# Sequential redesign of a minibinder against the flagellar protein FlgN

The target was the flagellar protein FlgN from Eubacteriales.

Target sequence: MISQQVLSAASAAERQMYLALSEVEDLTQELAQAIDRQDQVSVRLFLSLRQEQINRLTEQKALLQHLCSQLPAESAALLQGILSGTPPSSCPEAEELSRQVERNRILLERVLRADLRSSQRLCGRDSFYGTR

Starting binder sequence: MSEEILEEFKEFVKEIPDVSPPDKSEAILELIQIVIIYVFVSDSPISEELREEVEEAYEEILEAAEDGDYDRAIEILEELIEKLME

Computed backbone of the complex, before any changes:
Amino acid sequence: MISQQVLSAASAAERQMYLALSEVEDLTQELAQAIDRQDQVSVRLFLSLRQEQINRLTEQKALLQHLCSQLPAESAALLQGILSGTPPSSCPEAEELSRQVERNRILLERVLRADLRSSQRLCGRDSFYGTR
Amino acid sequence: MSEEILEEFKEFVKEIPDVSPPDKSEAILELIQIVIIYVFVSDSPISEELREEVEEAYEEILEAAEDGDYDRAIEILEELIEKLME
């Protein structure tokens, strides 16, 4: 089984990822606006700030992988399933962690979709970026 | 989050060569940041070997773009996206 100490650590990492993803979403919107007004100084700033949040995300993912690596194989497989959004069975003690994982999955999809829309605007309609 | 997103990445990287030179580094950086989020933050299963290749490619792309070698950065990025689609 998985201890409450381990579940708390995983939940903390997932909460940090939520905060970073929320900031990435905001910065992606700011980036799109800076591109539309052709403000290259702000574009560079928002890309730099977004990079900082991406670094936070990858650090938290690494912590989660490290946490799994310290567990016995059965417990590691259970935790990996919960973190992947496919828990192998009902696990009431991990219900809060599972809810946070689902929130992060939804937010990540929203971020990726928003960025694709902005990138299409960069390449498909902006004469600064898409004109020879 | 899947083949659809990777197809969009592939389409974007093809358009970067047409971007004006001062803005190519911004387009490259914008795309690699989203690729990194896709690879490391989504729960798509990737091998540890591919994970290491992504980390190495990321560093090489950033270095090439900083040096103004945009053709090299774009080539590495294209190759990376193709590997992810396998």
């Amino acid at each position: 089984m998985i201890s409450q100490q381990v579940l708390s650590a995983a939940s903390a990492a997932e909460r940090q990822m939520y905060l970073a993803l929320s900031e990435v979403e905001d910065l992606t919107q700011e980036l799109a606006q800076a591109i539309d007004r052709q403000d290259q100084v702000s574009v560079r700033l928002f890309l730099s700030l977004r990079q900082e949040q991406i670094n936070r995300l990858t650090e938290q993912k690494a912590l989660l992988q490290h946490l799994c690596s310290q567990l016995p194989a059965e417990s590691a497989a259970l935790l990996q399933g919960i973190l992947s959004g496919t828990p192998p069975s009902s696990c009431p003690e991990a219900e809060e962690l599972s809810r946070q994982v689902e929130r992060n999955r939804i937010l990540l999809e929203r971020v990726l979709r928003a960025d694709l829309r902005s990138s299409q605007r960069l390449c498909g309609r902006d004469s600064f970026y898409g004109t020879r | 989050m899947s083949e659809e997103i990777l197809e969009e990445f592939k389409e974007f990287v093809k358009e970067i060569p047409d971007v004006s030179p001062p803005d190519k580094s911004e387009a490259i950086l914008e795309l690699i940041q989203i690729v990194i989020i896709y690879v490391f933050v989504s729960d798509s299963p990737i091998s540890e070997e591919l994970r290491e290749e992504v980390e190495e490619a990321y560093e090489e792309i950033l270095e090439a773009a900083e040096d103004g070698d945009y053709d090299r950065a774009i080539e590495i990025l294209e190759e990376l996206i193709e590997k992810l689609m396998e």

No laboratory measurements entered this work; the structures and the effects on binding described here are all computational predictions.

## Trial 1: S20T/Y58Q

With S20T/Y58Q, the binder was predicted to bind the target less tightly than the current lead, here the starting design, which was retained. S20, in the loop after helix 1, had only grazed the target's Y129, and T20 held no lasting contact. Y58, in helix 3, had hydrogen-bonded the target's Q51, and Q58 kept that bond. Elsewhere, the binder's E26 lost its contact with the target's L47, while I36 gained one with I54. These small shifts did not clearly explain the result.

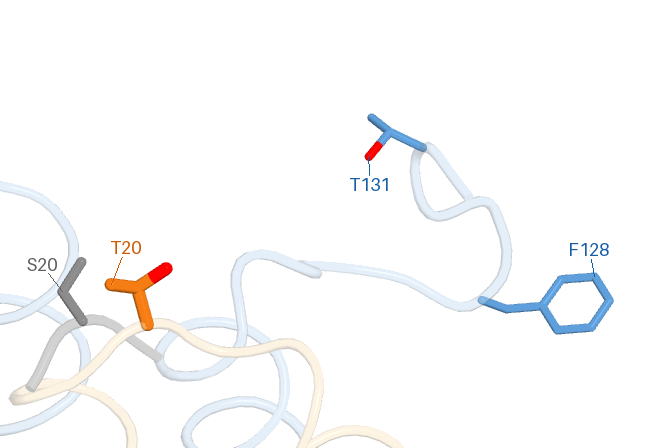
Close-up of S20T, with the old side chain in gray, the new one in orange and the target's F128 and T131 in blue. The close-ups each come from a single predicted structure, whose polar contacts are dashed; the text goes by what most predictions agree on, which may be fewer bonds.

## Trial 2: S20R/I36N

The consequence of S20R/I36N for complex formation was a predicted loss, and the starting design stayed in the lead. R20 gave up the slight contact that S20 had made with the target's Y129. I36, in helix 2, had sat at the edge of the target's I54 and T58; N36 rested against I54. A polar asparagine beside an apolar isoleucine is probably a poor match, although the paired change prevents a firm assignment.

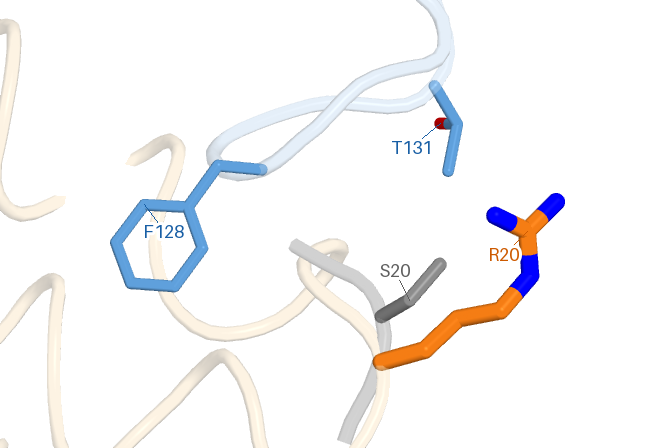
Close-up of S20R, with the target's F128 and T131 drawn.

## Trial 3: D18R/Q33M

D18R/Q33M in the binder, compared with the current lead, produced much looser predicted binding, and neither change was kept. D18, at the end of helix 1, had only skirted the target's G130. Q33, in helix 2, had been far more engaged: its side chain hydrogen-bonded the backbone of the target's L47 as well as R50 and Q51, and it lay against R50, Q51 and I54. The prediction no longer settled on a reliable complex, so no new contacts could be read. Methionine is apolar and could not have replaced those hydrogen bonds, which may account for part of the loss.

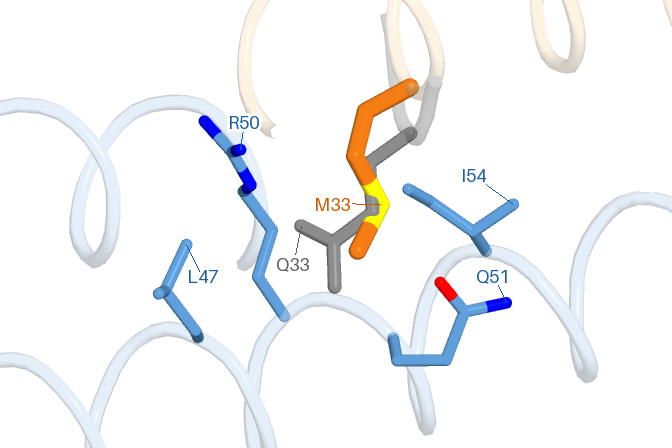
Close-up of Q33M, with the target's L47, R50, Q51 and I54 drawn.

## Trial 4: Q33R/I36S

The predicted effect of Q33R/I36S on affinity was strongly detrimental, and the starting design again remained the lead. Q33 had the same hydrogen bonds to the target's L47 backbone, R50 and Q51 as before, and I36 lay near I54 and T58. Once more the modelled complex was not reliable enough to show what replaced them. A likely contributor was charge, since R33 would have placed a second positive group near the target's R50.

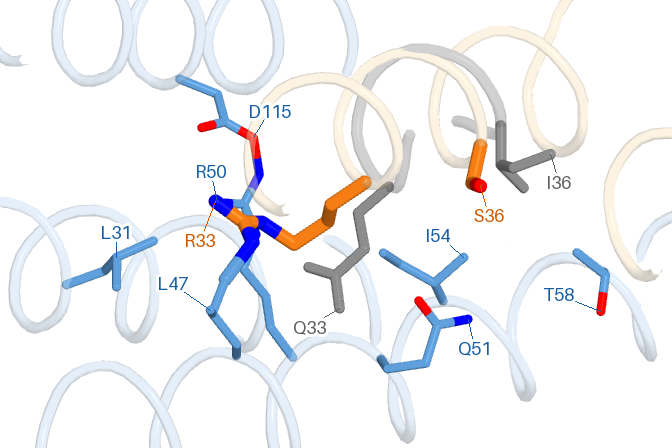
Close-up of Q33R and I36S, with the target's L31, L47, R50, Q51, I54, T58 and D115 drawn.

## Trial 5: V19Y/Q33E

With V19Y/Q33E, the binder was predicted to bind the target far less tightly, and the changes were dropped. V19, in the loop after helix 1, had touched the target's Y129, whereas Y19 touched C123. E33 formed a salt bridge with the target's R50 but lost the hydrogen bonds to the L47 backbone and to Q51. The whole binder shifted, and E26 lost its own salt bridge with the target's R44, although E8 gained one with R113. The opposite charge at position 33 apparently did not compensate for the wider set of contacts that glutamine had made.

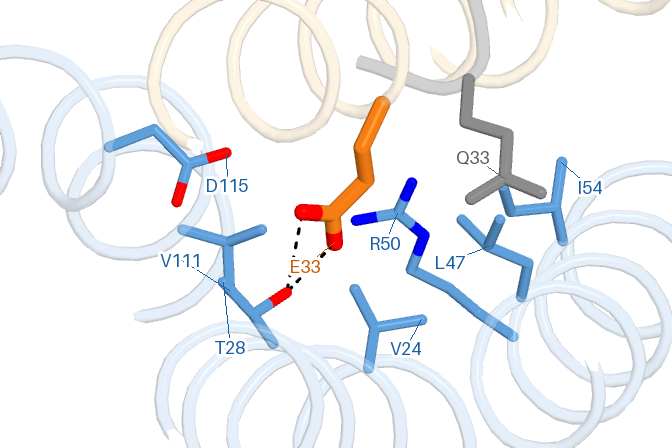
Close-up of Q33E, with the target's V24, T28, L47, R50, I54, V111 and D115 drawn.

## Trial 6: F12I/D43N

The consequence of F12I/D43N for complex formation was, by prediction, essentially no difference, and the starting design was kept. F12, in helix 1, had covered the target's L116, S119 and Q120; the smaller I12 reached only S119. D43, in the loop after helix 2, had brushed S84, and N43 sat more firmly against S84 and R105. The binder's E15 also lost its contact with C123. Contacts lost at one end and gained at the other may have offset each other.

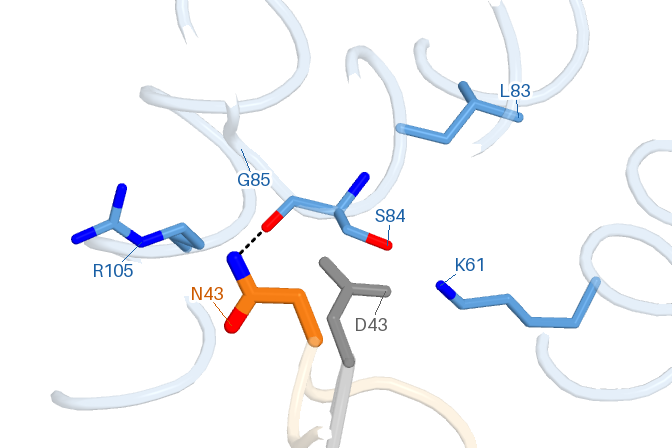
Close-up of D43N, with the target's K61, L83, S84, G85 and R105 drawn.

## Trial 7: F12H/D43W

F12H/D43W in the binder, compared with the current lead, produced looser predicted binding, and the lead did not change. H12 hydrogen-bonded the backbone of the target's S119 and touched S119, Q120 and C123, but no longer met L116. W43 only skimmed K61, while the binder's F40 gained a contact there. Histidine is more polar than phenylalanine, so the lost contact with the apolar L116 may have mattered more than the new hydrogen bond.

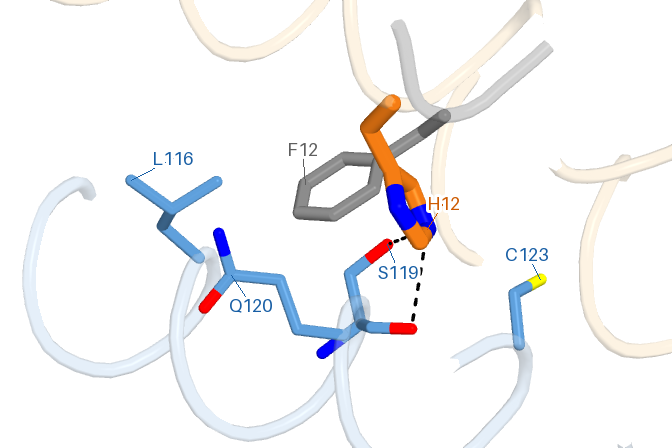
Close-up of F12H, with the target's L116, S119, Q120 and C123 drawn.

## Trial 8: Q33M/F40K

The predicted effect of Q33M/F40K on affinity was strongly detrimental, and the starting design stayed in place. Q33 had bonded the target's L47 backbone, R50 and Q51, and F40, at the far end of helix 2, had lain against T58. No trustworthy complex was predicted. M33 again lacked the polar group needed for those hydrogen bonds, a plausible part of the loss, though F40K could also have contributed.

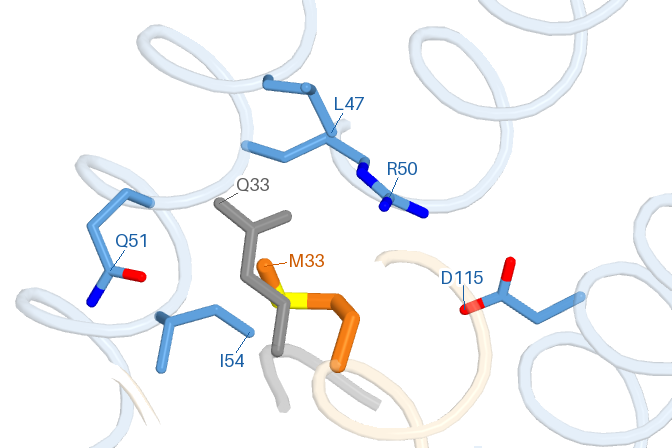
Close-up of Q33M, with the target's L47, R50, Q51, I54 and D115 drawn.

## Trial 9: S25A/R51K

With S25A/R51K, the binder was predicted to bind the target more tightly, and both changes were carried forward in a new current lead. Neither site offered an obvious cause. Position 25, in helix 2, had no lasting target contact before or after, and position 51, in helix 3, stayed at the margin of the target's Q65 with its positive charge preserved. Elsewhere, I37 now met the target's L112 and the backbone of V41 hydrogen-bonded K61, but why these appeared was not evident from the contacts.

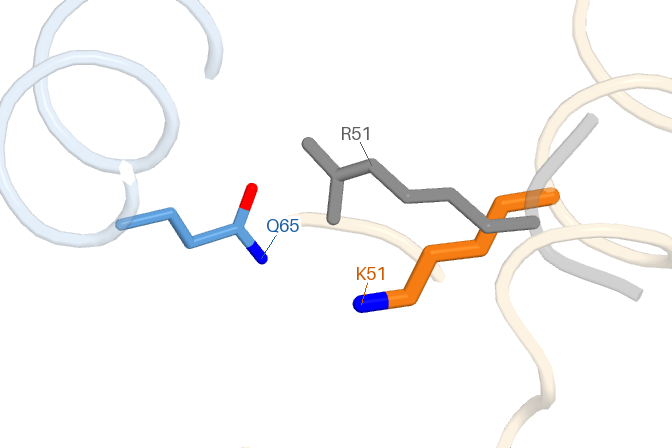
Close-up of R51K, with the target's Q65 drawn.

## Trial 10: Q33D/I37H

The consequence of Q33D/I37H for complex formation was a large predicted loss, and the lead from Trial 9 was retained. Q33 had still held the target's L47 backbone, R50 and Q51 by hydrogen bonds, and I37, one turn along helix 2, had rested on I54 and L112. The replacement contacts could not be read with confidence. The shorter D33 and the more polar H37 both seem poorly matched to these surroundings, but their effects were not separated.

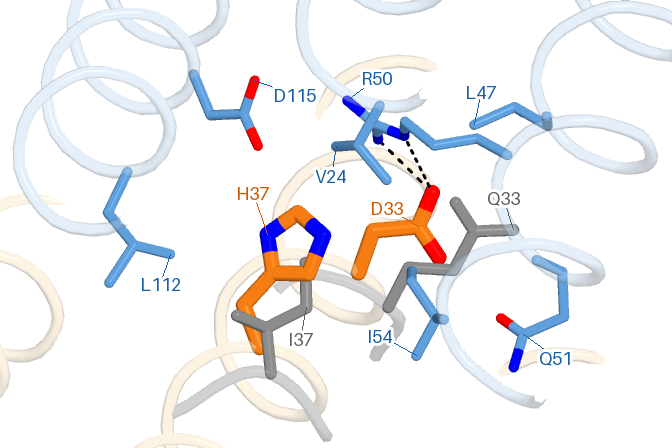
Close-up of Q33D and I37H, with the target's V24, L47, R50, Q51, I54, L112 and D115 drawn.

## Trial 11: E30F/F40N

E30F/F40N in the binder, compared with the current lead, produced much looser predicted binding, so neither change was adopted. E30, in helix 2, had formed a salt bridge with the target's R50 and a hydrogen bond to S119, while lying near the like-charged D115. F30 covered L31, I35, L47, S118 and S119, and N40 touched L57 and T58. The binder shifted, however, and E15 lost C123 while D23 lost its hydrogen bond to Q40. The bulk of phenylalanine may have forced this movement, although F40N remained a possible cause.

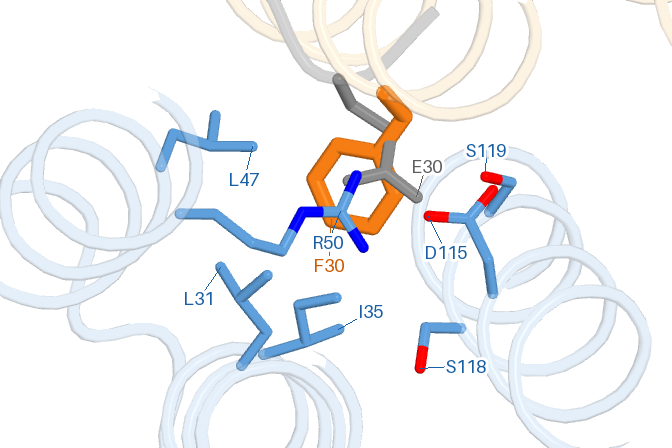
Close-up of E30F, with the target's L31, I35, L47, R50, D115, S118 and S119 drawn.

## Trial 12: V19L/I34M

The predicted effect of V19L/I34M on affinity was beneficial, and the pair joined S25A/R51K in the new current lead. L19 kept the contact that V19 had made with the target's C123. I34, in helix 2, had touched only D115, whereas M34 reached R50, V111, L112 and D115. The binder's L29 also gained L47. The longer methionine probably helped by covering more of the target, though V19L was not tested apart from it.

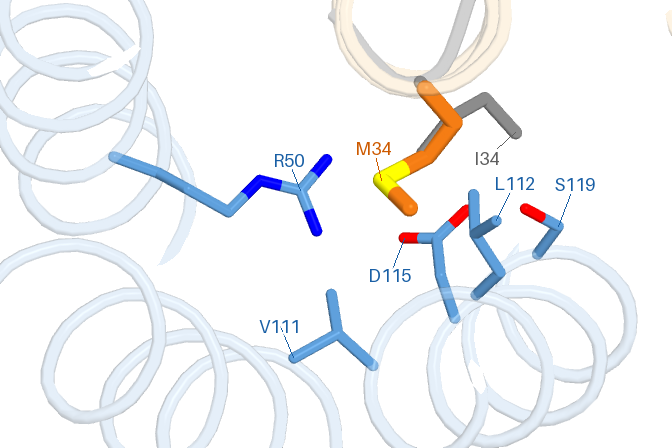
Close-up of I34M, with the target's R50, V111, L112, D115 and S119 drawn.

## Trial 13: S42E/D43K

With S42E/D43K, the binder was predicted to bind the target far less tightly, and the Trial 12 design remained the lead. S42 had sat at the fringe of the target's L108, while D43, beside it in the loop, had by now formed a salt bridge with K61. No dependable complex was predicted. K43 would have faced K61 with a like charge, which offers a reasonable partial explanation.

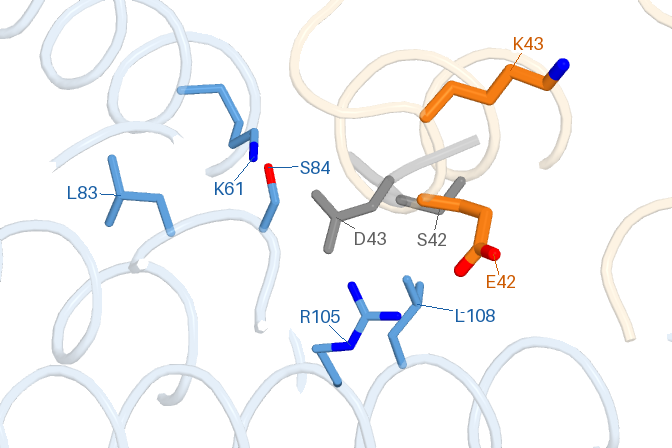
Close-up of D43K and S42E, with the target's K61, L83, S84, R105 and L108 drawn.

## Trial 14: E8F/E11D

The consequence of E8F/E11D for complex formation was a predicted loss, and the lead was unchanged. E8, in helix 1, had rested against the target's L116; F8 covered L116, S119 and Q120. Position 11 had no lasting target contact in either form. The neighboring F9 lost L116, and E30 lost L31. The larger F8 may have displaced F9 from L116, so that added contact at one position was paid for at another.

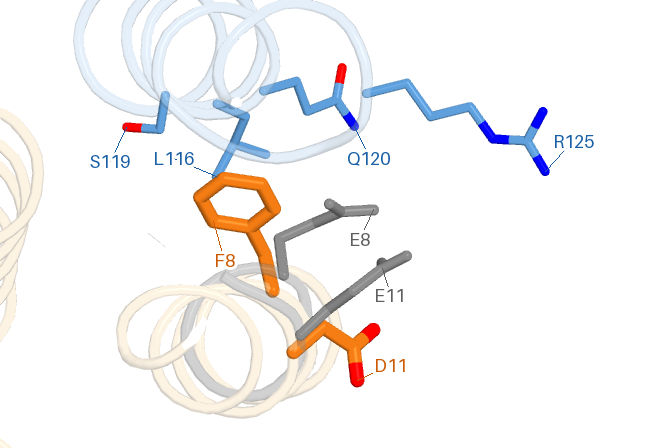
Close-up of E8F and E11D, with the target's L116, S119, Q120 and R125 drawn.

## Trial 15: D23S/Q33N

D23S/Q33N in the binder, compared with the current lead, produced much looser predicted binding, and the lead stood. D23, near the start of helix 2, had hydrogen-bonded the target's Q40; S23 bonded D126 instead. N33 kept a hydrogen bond to Q51 and contact with I54, but lost its bonds to the L47 backbone and R50. Asparagine has the same polar group as glutamine on a shorter side chain, so reduced reach was a likely factor.

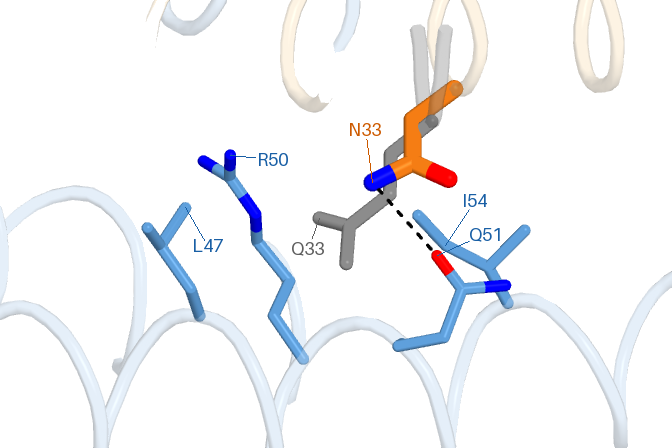
Close-up of Q33N, with the target's L47, R50, Q51 and I54 drawn.

## Trial 16: E30L/E55R

The predicted effect of E30L/E55R on affinity was beneficial, and both changes entered the new current lead. E30 had hydrogen-bonded the target's S118 and S119 but lay near the like-charged D115. L30 gave up those bonds and rested on L47, S118 and S119. Position 55, in helix 3, had no lasting target contact before or after. Removing a negative charge near D115 and placing an apolar side chain on L47 probably helped, although E55R was not isolated.

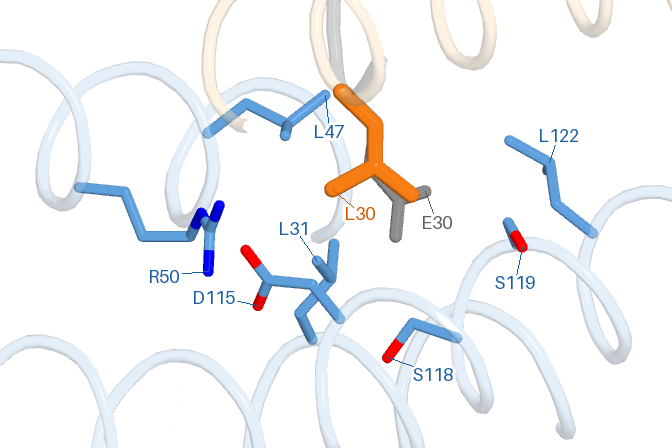
Close-up of E30L, with the target's L31, L47, R50, D115, S118, S119 and L122 drawn.

## Trial 17: L31F/L62E

With L31F/L62E, the binder was predicted to bind the target less tightly, and the changes were not retained. L31, in helix 2, and L62, in helix 3, had no lasting target contact, and neither did their replacements. The interface contacts therefore did not explain the loss.

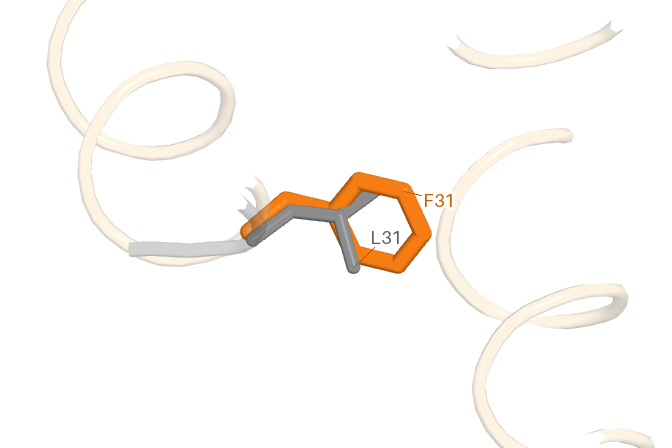
Close-up of L31F, with no target residue near enough to be drawn.

## The final design

The best design overall was the one from Trial 16, which carried V19L, S25A, E30L, I34M, R51K and E55R. It was predicted to bind far more tightly than the starting design.

Final binder sequence: MSEEILEEFKEFVKEIPDLSPPDKAEAILLLIQMVIIYVFVSDSPISEELKEEVREAYEEILEAAEDGDYDRAIEILEELIEKLME

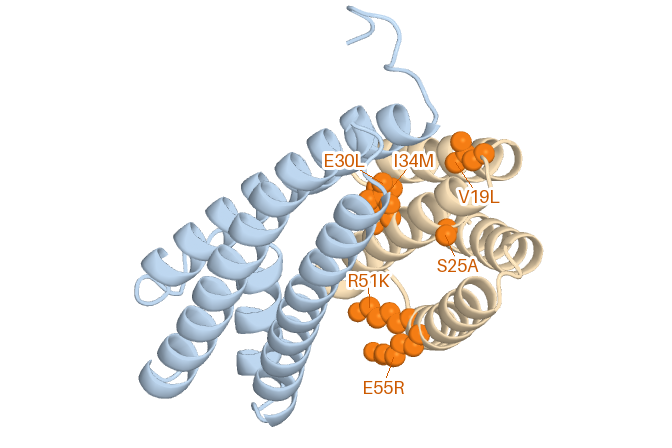
The whole final complex, with the target in pale blue, the binder in pale orange and the side chains that differ from the start as orange spheres.

## What this target wants from a binder

The predictions favored two binder helices laid along an apolar target surface with polar groups at defined points. In helix 1, I5, F9 and F12 covered the target's L112, L116, S119 and C123. Position 12 appeared to tolerate isoleucine but not histidine, each tested with a second change. E8 was best left in place, on the evidence of one paired trial.

In helix 2, L29, L30, M34, I37 and V41 supplied the apolar contacts. Position 30 favored leucine over glutamate, whereas phenylalanine there accompanied a large loss. Methionine at 34 and leucine at 19 arrived together in a better design. Polar replacements at 36, 37 and 40 all coincided with losses, but always beside another change.

The clearest requirement was glutamine at position 33, where it met the target's L47 backbone, R50 and Q51. Methionine, arginine, glutamate, aspartate and asparagine all accompanied large predicted losses, across varied partner changes. At position 43, an aspartate facing the target's K61 was favored, and lysine was best avoided, with the caveat that S42E was present too.